Q: What is the target, and where does the binder sit?

A: It is an alpha/beta hydrolase from Burkholderiaceae. The site is a mostly helical surface, with a hydrophobic patch bordered by charged residues and loops.

Q: Here is the target sequence: MSADVLTLGERRVLVCPRHAIALASEADAVTLIGDAWSHEASWVAAPVEAVHPDFFRLETRVLGGIVQKFANYGIGLAIVGDIDGWLARSQALRAFVHESRRGGTVRFVANLDALAAGA

And here is the starting design, a 79-residue minibinder: MGGLSPEEKRRFRRDIRRDERDNRPIKRIFKKLEKVAIDELRDPGTSPEEFEQARKELDHVLDWEEETEKMDRKLARMR

Folding the sequences together gives this model.
Amino acid sequence: MSADVLTLGERRVLVCPRHAIALASEADAVTLIGDAWSHEASWVAAPVEAVHPDFFRLETRVLGGIVQKFANYGIGLAIVGDIDGWLARSQALRAFVHESRRGGTVRFVANLDALAAGA
Amino acid sequence: MGGLSPEEKRRFRRDIRRDERDNRPIKRIFKKLEKVAIDELRDPGTSPEEFEQARKELDHVLDWEEETEKMDRKLARMR
Repeated sequence: MSADVLTLGERRVLVCPRHAIALASEADAVTLIGDAWSHEASWVAAPVEAVHPDFFRLETRVLGGIVQKFANYGIGLAIVGDIDGWLARSQALRAFVHESRRGGTVRFVANLDALAAGA
Repeated sequence: MGGLSPEEKRRFRRDIRRDERDNRPIKRIFKKLEKVAIDELRDPGTSPEEFEQARKELDHVLDWEEETEKMDRKLARMR
């Protein structure tokens, strides 16, 4: 995996490339968490294009398993990009995204700059 | 940075343990998802397709709540 590490505000962030799926399973989450540790990053930013669509379909179990891993290891996960199409289709996803804004290590942001601002 | 000193490794583990004890946000999220699914299952306007999807979502949420509690107990034993 070819990923960049950026400093965004006070955070070191491991940014996944846009043209390959990097996050489809709990195993992928563990891989990214390990990569984050290796680069002394405290956050992983995954563009929507790098996230398997099953993540956004809560009936697949993918989202819960992934976010639980990031929470357990204290590494933040930011999903970066436009997810309005998914939000329109799922009340459960809307509830998840809304609650994530109240705190914790999972964020949904429009772009990386929003993560630097503390979104 | 391979080759962290023993002191740096202890500090890193301590920081992870502190972060790991704050599973409250993810637990709160799962409880909200549980409520949303149950409300949909009880709504007489829910279509058969929507009902089946909500049922699967509820099953998954309950599994994740159980696994989160198991992890909390495991981490508590490690302390």

How should I read the results?

A: Every structure and outcome here is a model's prediction, and none comes from an experiment. Substitutions are always in the binder, and each variant is compared with the template, the best design so far.

Q: Take F to R at position 12, in helix 1, and D to S at position 59, in helix 2. F12 rests against target W37, while D59 has no steady partner. Is the binder improved?

A: It appears not; predicted binding worsens. The variant cannot be placed reliably. Losing an aromatic contact may matter, but neither substitution is isolated.

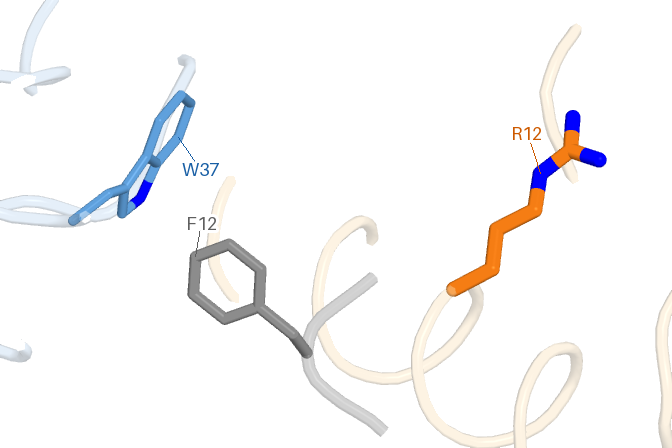
F to R at position 12 near target W37, overlaid on the template's pose, with the old side chain gray, the new one orange and target residues blue. Each close-up shows one of several predicted models, with close polar atoms joined by dashes; the text goes by what most predictions agree on, which may be fewer bonds.

Q: Characterise the effect of G to K at position 3, in a loop, with D to R at position 19, in helix 1. Neither original residue steadily touches the target.

A: Favourable: predicted binding improves, and this becomes the template. R19 hydrogen-bonds to the backbone of target S42 and G74 and lies against G74 and T105. Binder L4 and K9 also gain contacts. K3 finds no partner, so arginine's reach is a plausible explanation, though unproven.

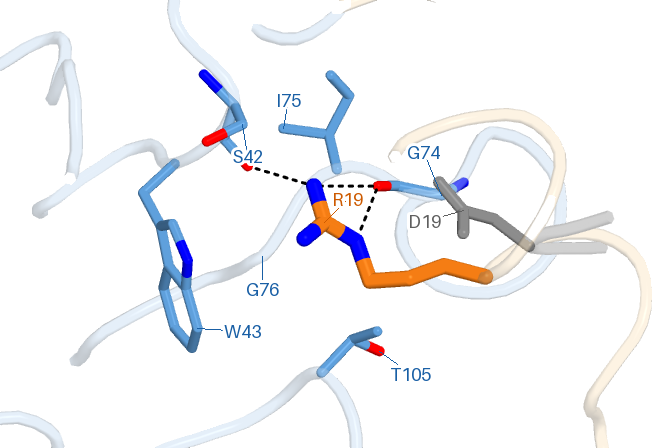
D to R at position 19, near target S42, G74 and T105.

Q: Next come I to V at position 16 and E to D at position 57. I16 touches target W37, S42, G74 and I75; E57 touches target L58 and E59. Does this variant retain, exceed or fall short of the template's binding?

A: It is predicted to fall far short, with no dependable placement. Both side chains shorten, so either could lose its reach.

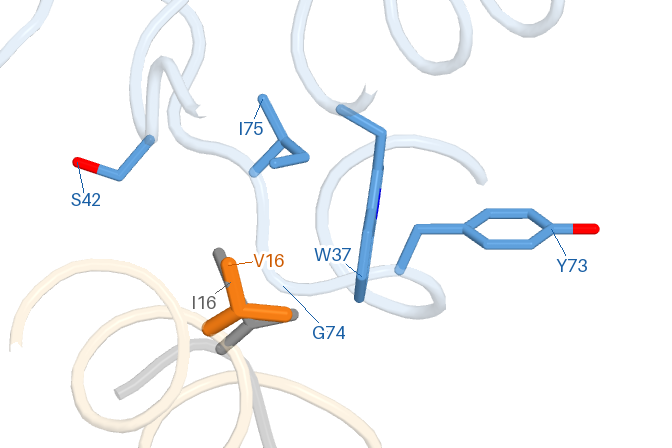
I to V at position 16, near target W37, S42, G74 and I75.

Q: Binder K9 lies against target E40, and binder T68 hydrogen-bonds to target Q68. Do K to R at position 9 and T to V at position 68 undermine the template?

A: Yes, severely, in the prediction, and the binding geometry becomes uncertain. Valine lacks threonine's hydrogen-bonding hydroxyl, though the arginine could also contribute.

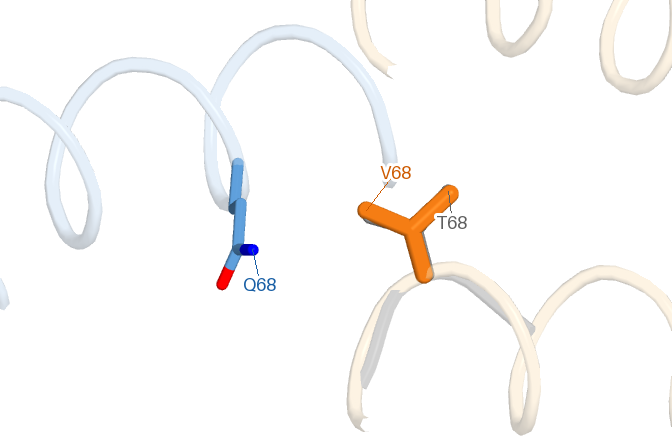
T to V at position 68, beside target Q68.

Q: Weaker or stronger: E to D at position 57 alone, where glutamate meets target L58 and E59?

A: Much weaker, as modelled, with no convincing fit. This substitution is damaging even without the one at position 16. The charge is unchanged, so length probably matters.

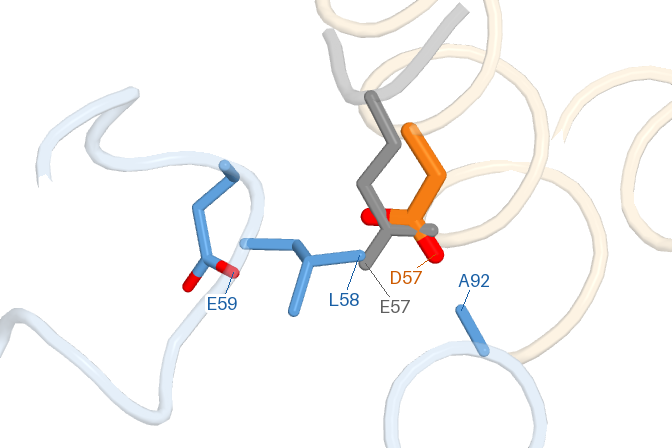
E to D at position 57, near target L58, E59 and A92.

Q: Binder R28 lies against the like-charged target R102, and binder E67 grazes target Q68. Does binding get worse or better with R to K at position 28 and E to Q at position 67?

A: Far worse, the prediction suggests. No trustworthy arrangement emerges, and the old contacts do not explain so large a loss.

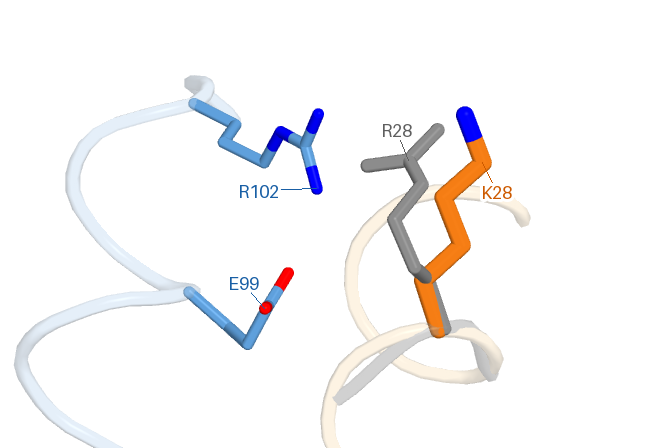
R to K at position 28, near target E99 and R102.

Q: Binder I29 covers target F96, E99 and S100, while binder W64 meets target R61, G64 and Q68. Is the binder improved by I to H at position 29 and W to Q at position 64?

A: It appears not; predicted binding worsens, and the placement is unclear. Both substitutions trade hydrophobic surface for polar groups, which may loosen packing.

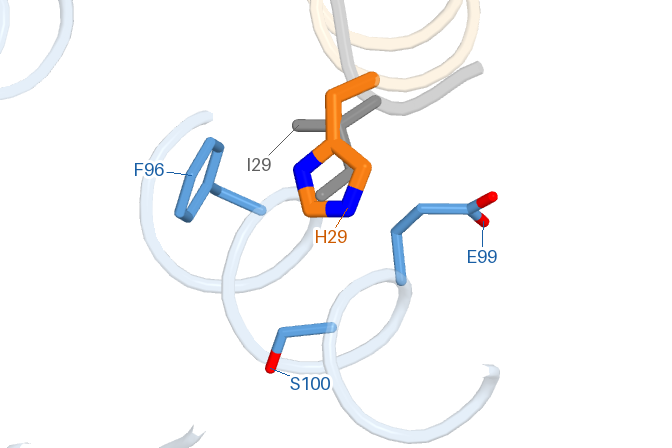
I to H at position 29, near target F96, E99 and S100.

Q: Characterise D to K at position 63 with E to Q at position 67. D63 forms a salt bridge with target R61, and E67 brushes target Q68.

A: Very unfavourable: computed binding suffers, without a settled pose. Lysine probably repels target R61, although Q67 has now appeared in two poor variants and may share the blame.

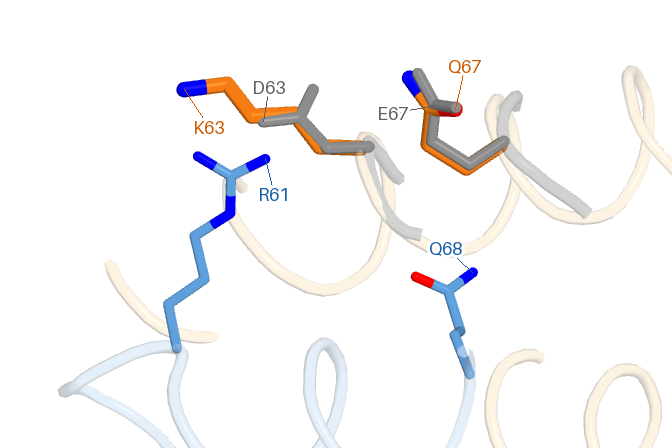
D to K at position 63 and E to Q at position 67, near target R61 and Q68.

Q: In helix 1, P25 rests on target loop residues G103 and G104. Does P to E at position 25 retain, exceed or fall short of the template's binding?

A: It far exceeds it in the prediction and becomes the template. E25 hydrogen-bonds to the backbone of target G104 and T105. Binder R19 and D22 gain contacts, while L4 and K9 lose theirs. A carboxylate suits exposed backbone amides, and removing proline may also steady the helix.

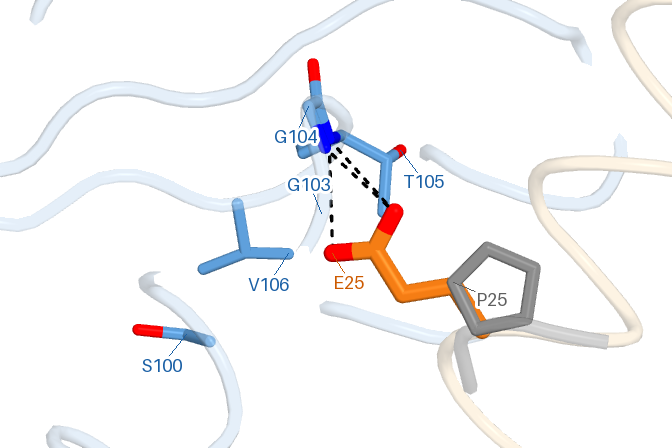
P to E at position 25, near target G103, G104 and T105.

Q: With E25 holding that loop and binder K56 against target E59, do E to L at position 25 and K to H at position 56 undermine the template?

A: Yes, predicted binding drops sharply, leaving no reliable pose. Leucine cannot make glutamate's hydrogen bonds, and histidine probably offers target E59 less positive charge. Either could be responsible.

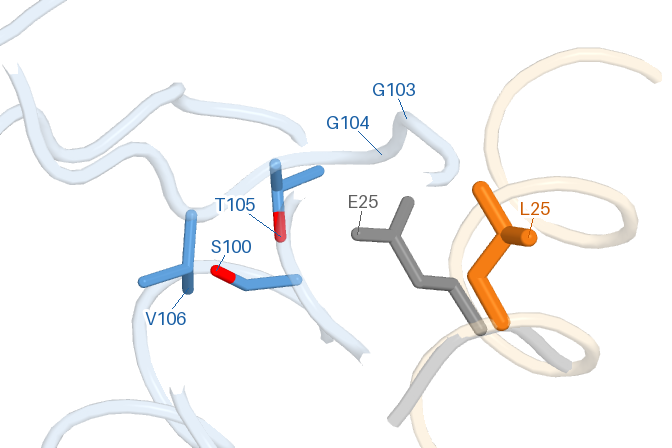
E to L at position 25, near target G103, G104 and T105.

Q: Weaker or stronger: K to L at position 32, where lysine lies against target E99?

A: Weaker, as modelled. L32 touches target A95 as well as E99, but the added packing may not repay the loss of a positive charge beside an acid.

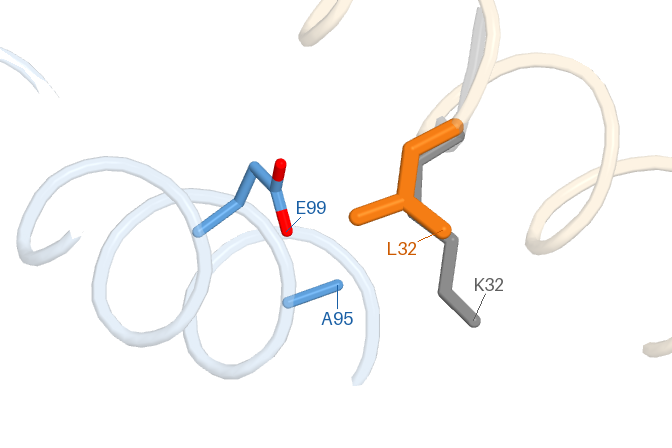
K to L at position 32, near target A95 and E99.

Q: Binder H60 hydrogen-bonds to target E59 and R61, and binder W64 contacts target R61, G64 and Q68. Is binding worse or better with H to W at position 60 and W to D at position 64?

A: Worse, by the prediction. W60 touches target L58, E59 and R61 without those hydrogen bonds, and D64 forms a salt bridge with R61. That bridge apparently cannot offset the lost bonds and aromatic packing.

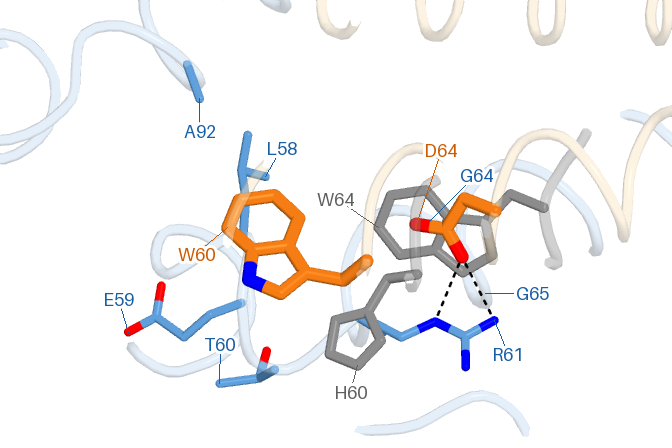
H to W at position 60 and W to D at position 64, near target L58, E59, R61 and G64.

Q: Is the binder improved by pairing H to W at position 60 with I to N at position 29? H60 holds target E59 and R61; I29 covers target F96, E99 and S100.

A: It appears not; predicted binding worsens greatly, and no clear fit emerges. Asparagine is probably a poor partner for target F96, but the tryptophan may also hurt.

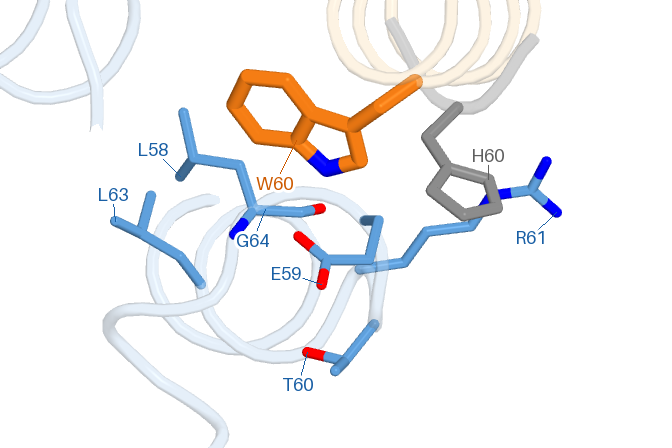
H to W at position 60, near target L58, E59 and R61.

Q: Characterise F to L at position 30 with L to V at position 33, both in helix 1. F30 touches target G64 and Q68; L33 touches target L58, A92, A95 and F96.

A: Very favourable: predicted binding improves greatly, making this the template. L30 has no steady contact, while V33 keeps target A92, A95 and F96. Binder N23 gains a hydrogen bond to target Q68, though binder E25 loses some loop contacts. Smaller side chains may let the helices settle differently, since binder W64 now reaches target L63, V67 and F96. The credit belongs to the pair.

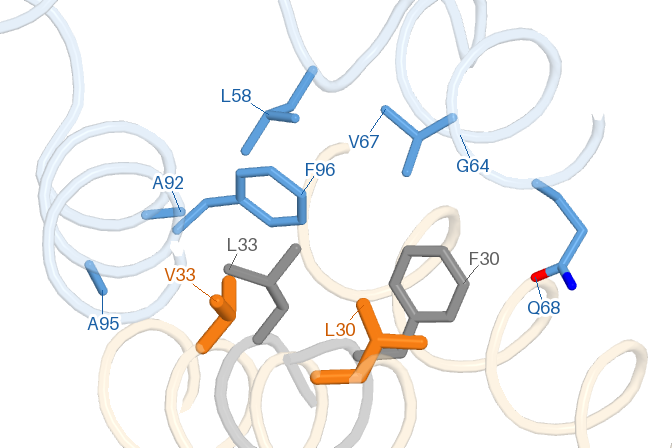
F to L at position 30 and L to V at position 33, near target G64, Q68, A92, A95 and F96.

Q: Binder R18 hydrogen-bonds to the backbone of target A71 and touches G74. Does R to I at position 18 retain, exceed or fall short of the template's binding?

A: It is predicted to retain it, and the template stays. I18 makes no lasting contact, so arginine's interactions here seem dispensable.

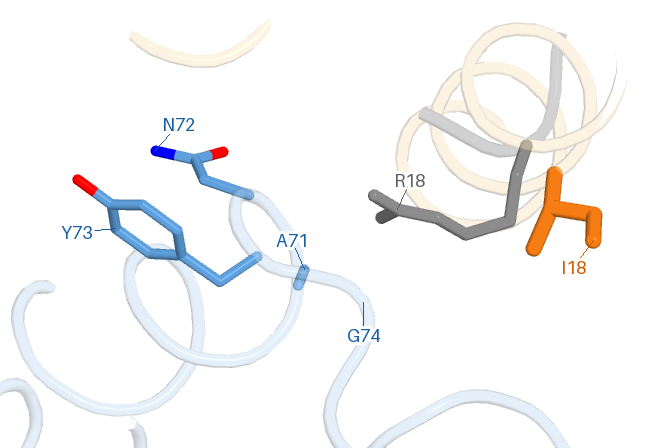
R to I at position 18, near target A71 and G74.

Q: Binder D22 only skims target A71 and T105. Does D to N at position 22 undermine the template?

A: No, predicted binding keeps pace, and the template keeps D22. N22 hydrogen-bonds to target T105 and the backbone of A71, but these bonds may merely replace ones to water.

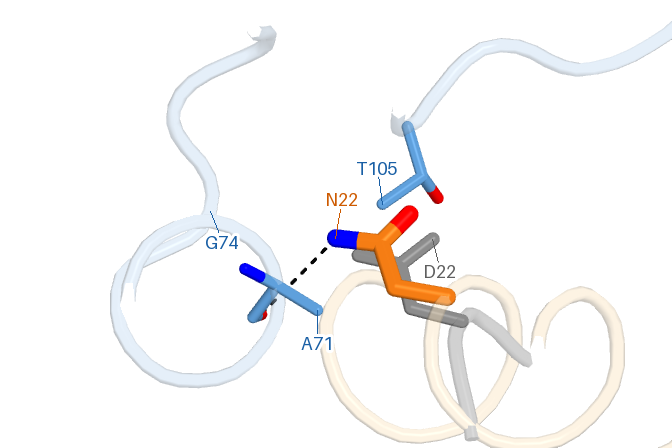
D to N at position 22, near target A71, G74 and T105.

Q: Binder V33 sits on target A92, A95 and F96. Binder W64 covers target L63, G64, V67 and F96 and hydrogen-bonds to Q68. Weaker or stronger: V to F at position 33 with W to Y at position 64?

A: Much weaker, as computed, with no credible placement. Phenylalanine may crowd the patch, and tyrosine may cover less of it than tryptophan.

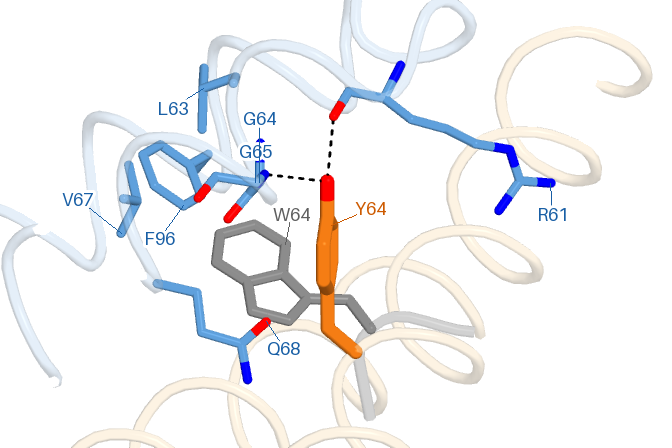
W to Y at position 64, near target L63, V67, Q68 and F96.

Q: Binder K56 touches target E59. Binder E57 sits near that same acid, touches target L58 and A92, and hydrogen-bonds to S90. Is binding worse or better with K to Y at position 56 and E to L at position 57?

A: Worse, the prediction suggests. Y56 hardly reaches target E59, and L57 meets target L58 and E59 but lacks the S90 bond. Binder V33 and V36 lose contacts too. These losses seem to outweigh any relief from charge repulsion.

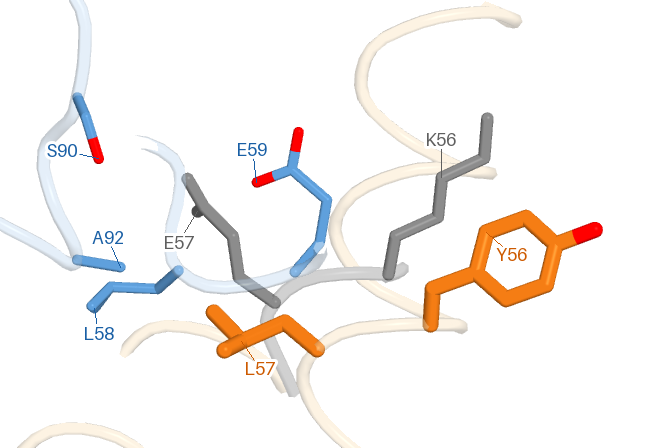
K to Y at position 56 and E to L at position 57, near target L58, E59, S90 and A92.

Q: Which design is best overall?

A: The one carrying G to K at position 3, D to R at position 19, P to E at position 25, F to L at position 30 and L to V at position 33. It is predicted to bind far better than the start, with a confidently modelled interface.

Its sequence is: MGKLSPEEKRRFRRDIRRRERDNREIKRILKKVEKVAIDELRDPGTSPEEFEQARKELDHVLDWEEETEKMDRKLARMR

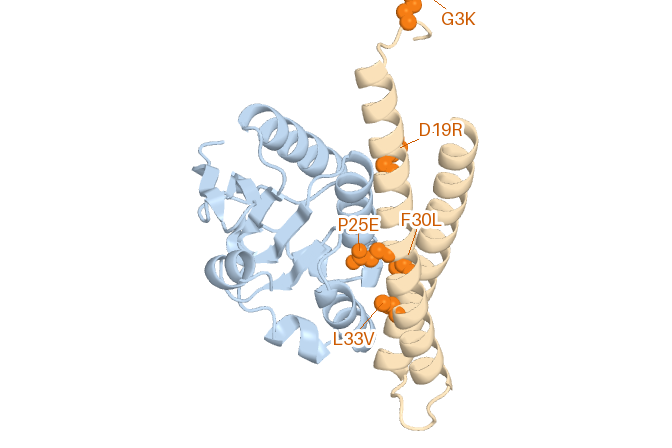
The final complex, with the target pale blue, the binder pale orange and side chains that differ from the start as orange spheres.

Q: What does this target want from a binder?

A: The predictions favour a closely fitted hydrophobic centre around target F96, supplied by binder I29, a compact V33 paired with L30, and the broad ring of W64. Around it they favour polar partners: binder K32 beside target E99, E57 reaching target S90, and H60 and D63 at target R61. They also prefer glutamate to proline at position 25, and R19 together with K3, although none of these is a main contact in the final pose. Positions 18 and 22 tolerate the substitutions tried.

The clearest things to avoid are shortening binder E57 and replacing K32 with leucine. Paired substitutions also argue, less certainly, against polar residues at 29, bulk at 33 or 60, smaller residues at 64 and a positive charge at 63.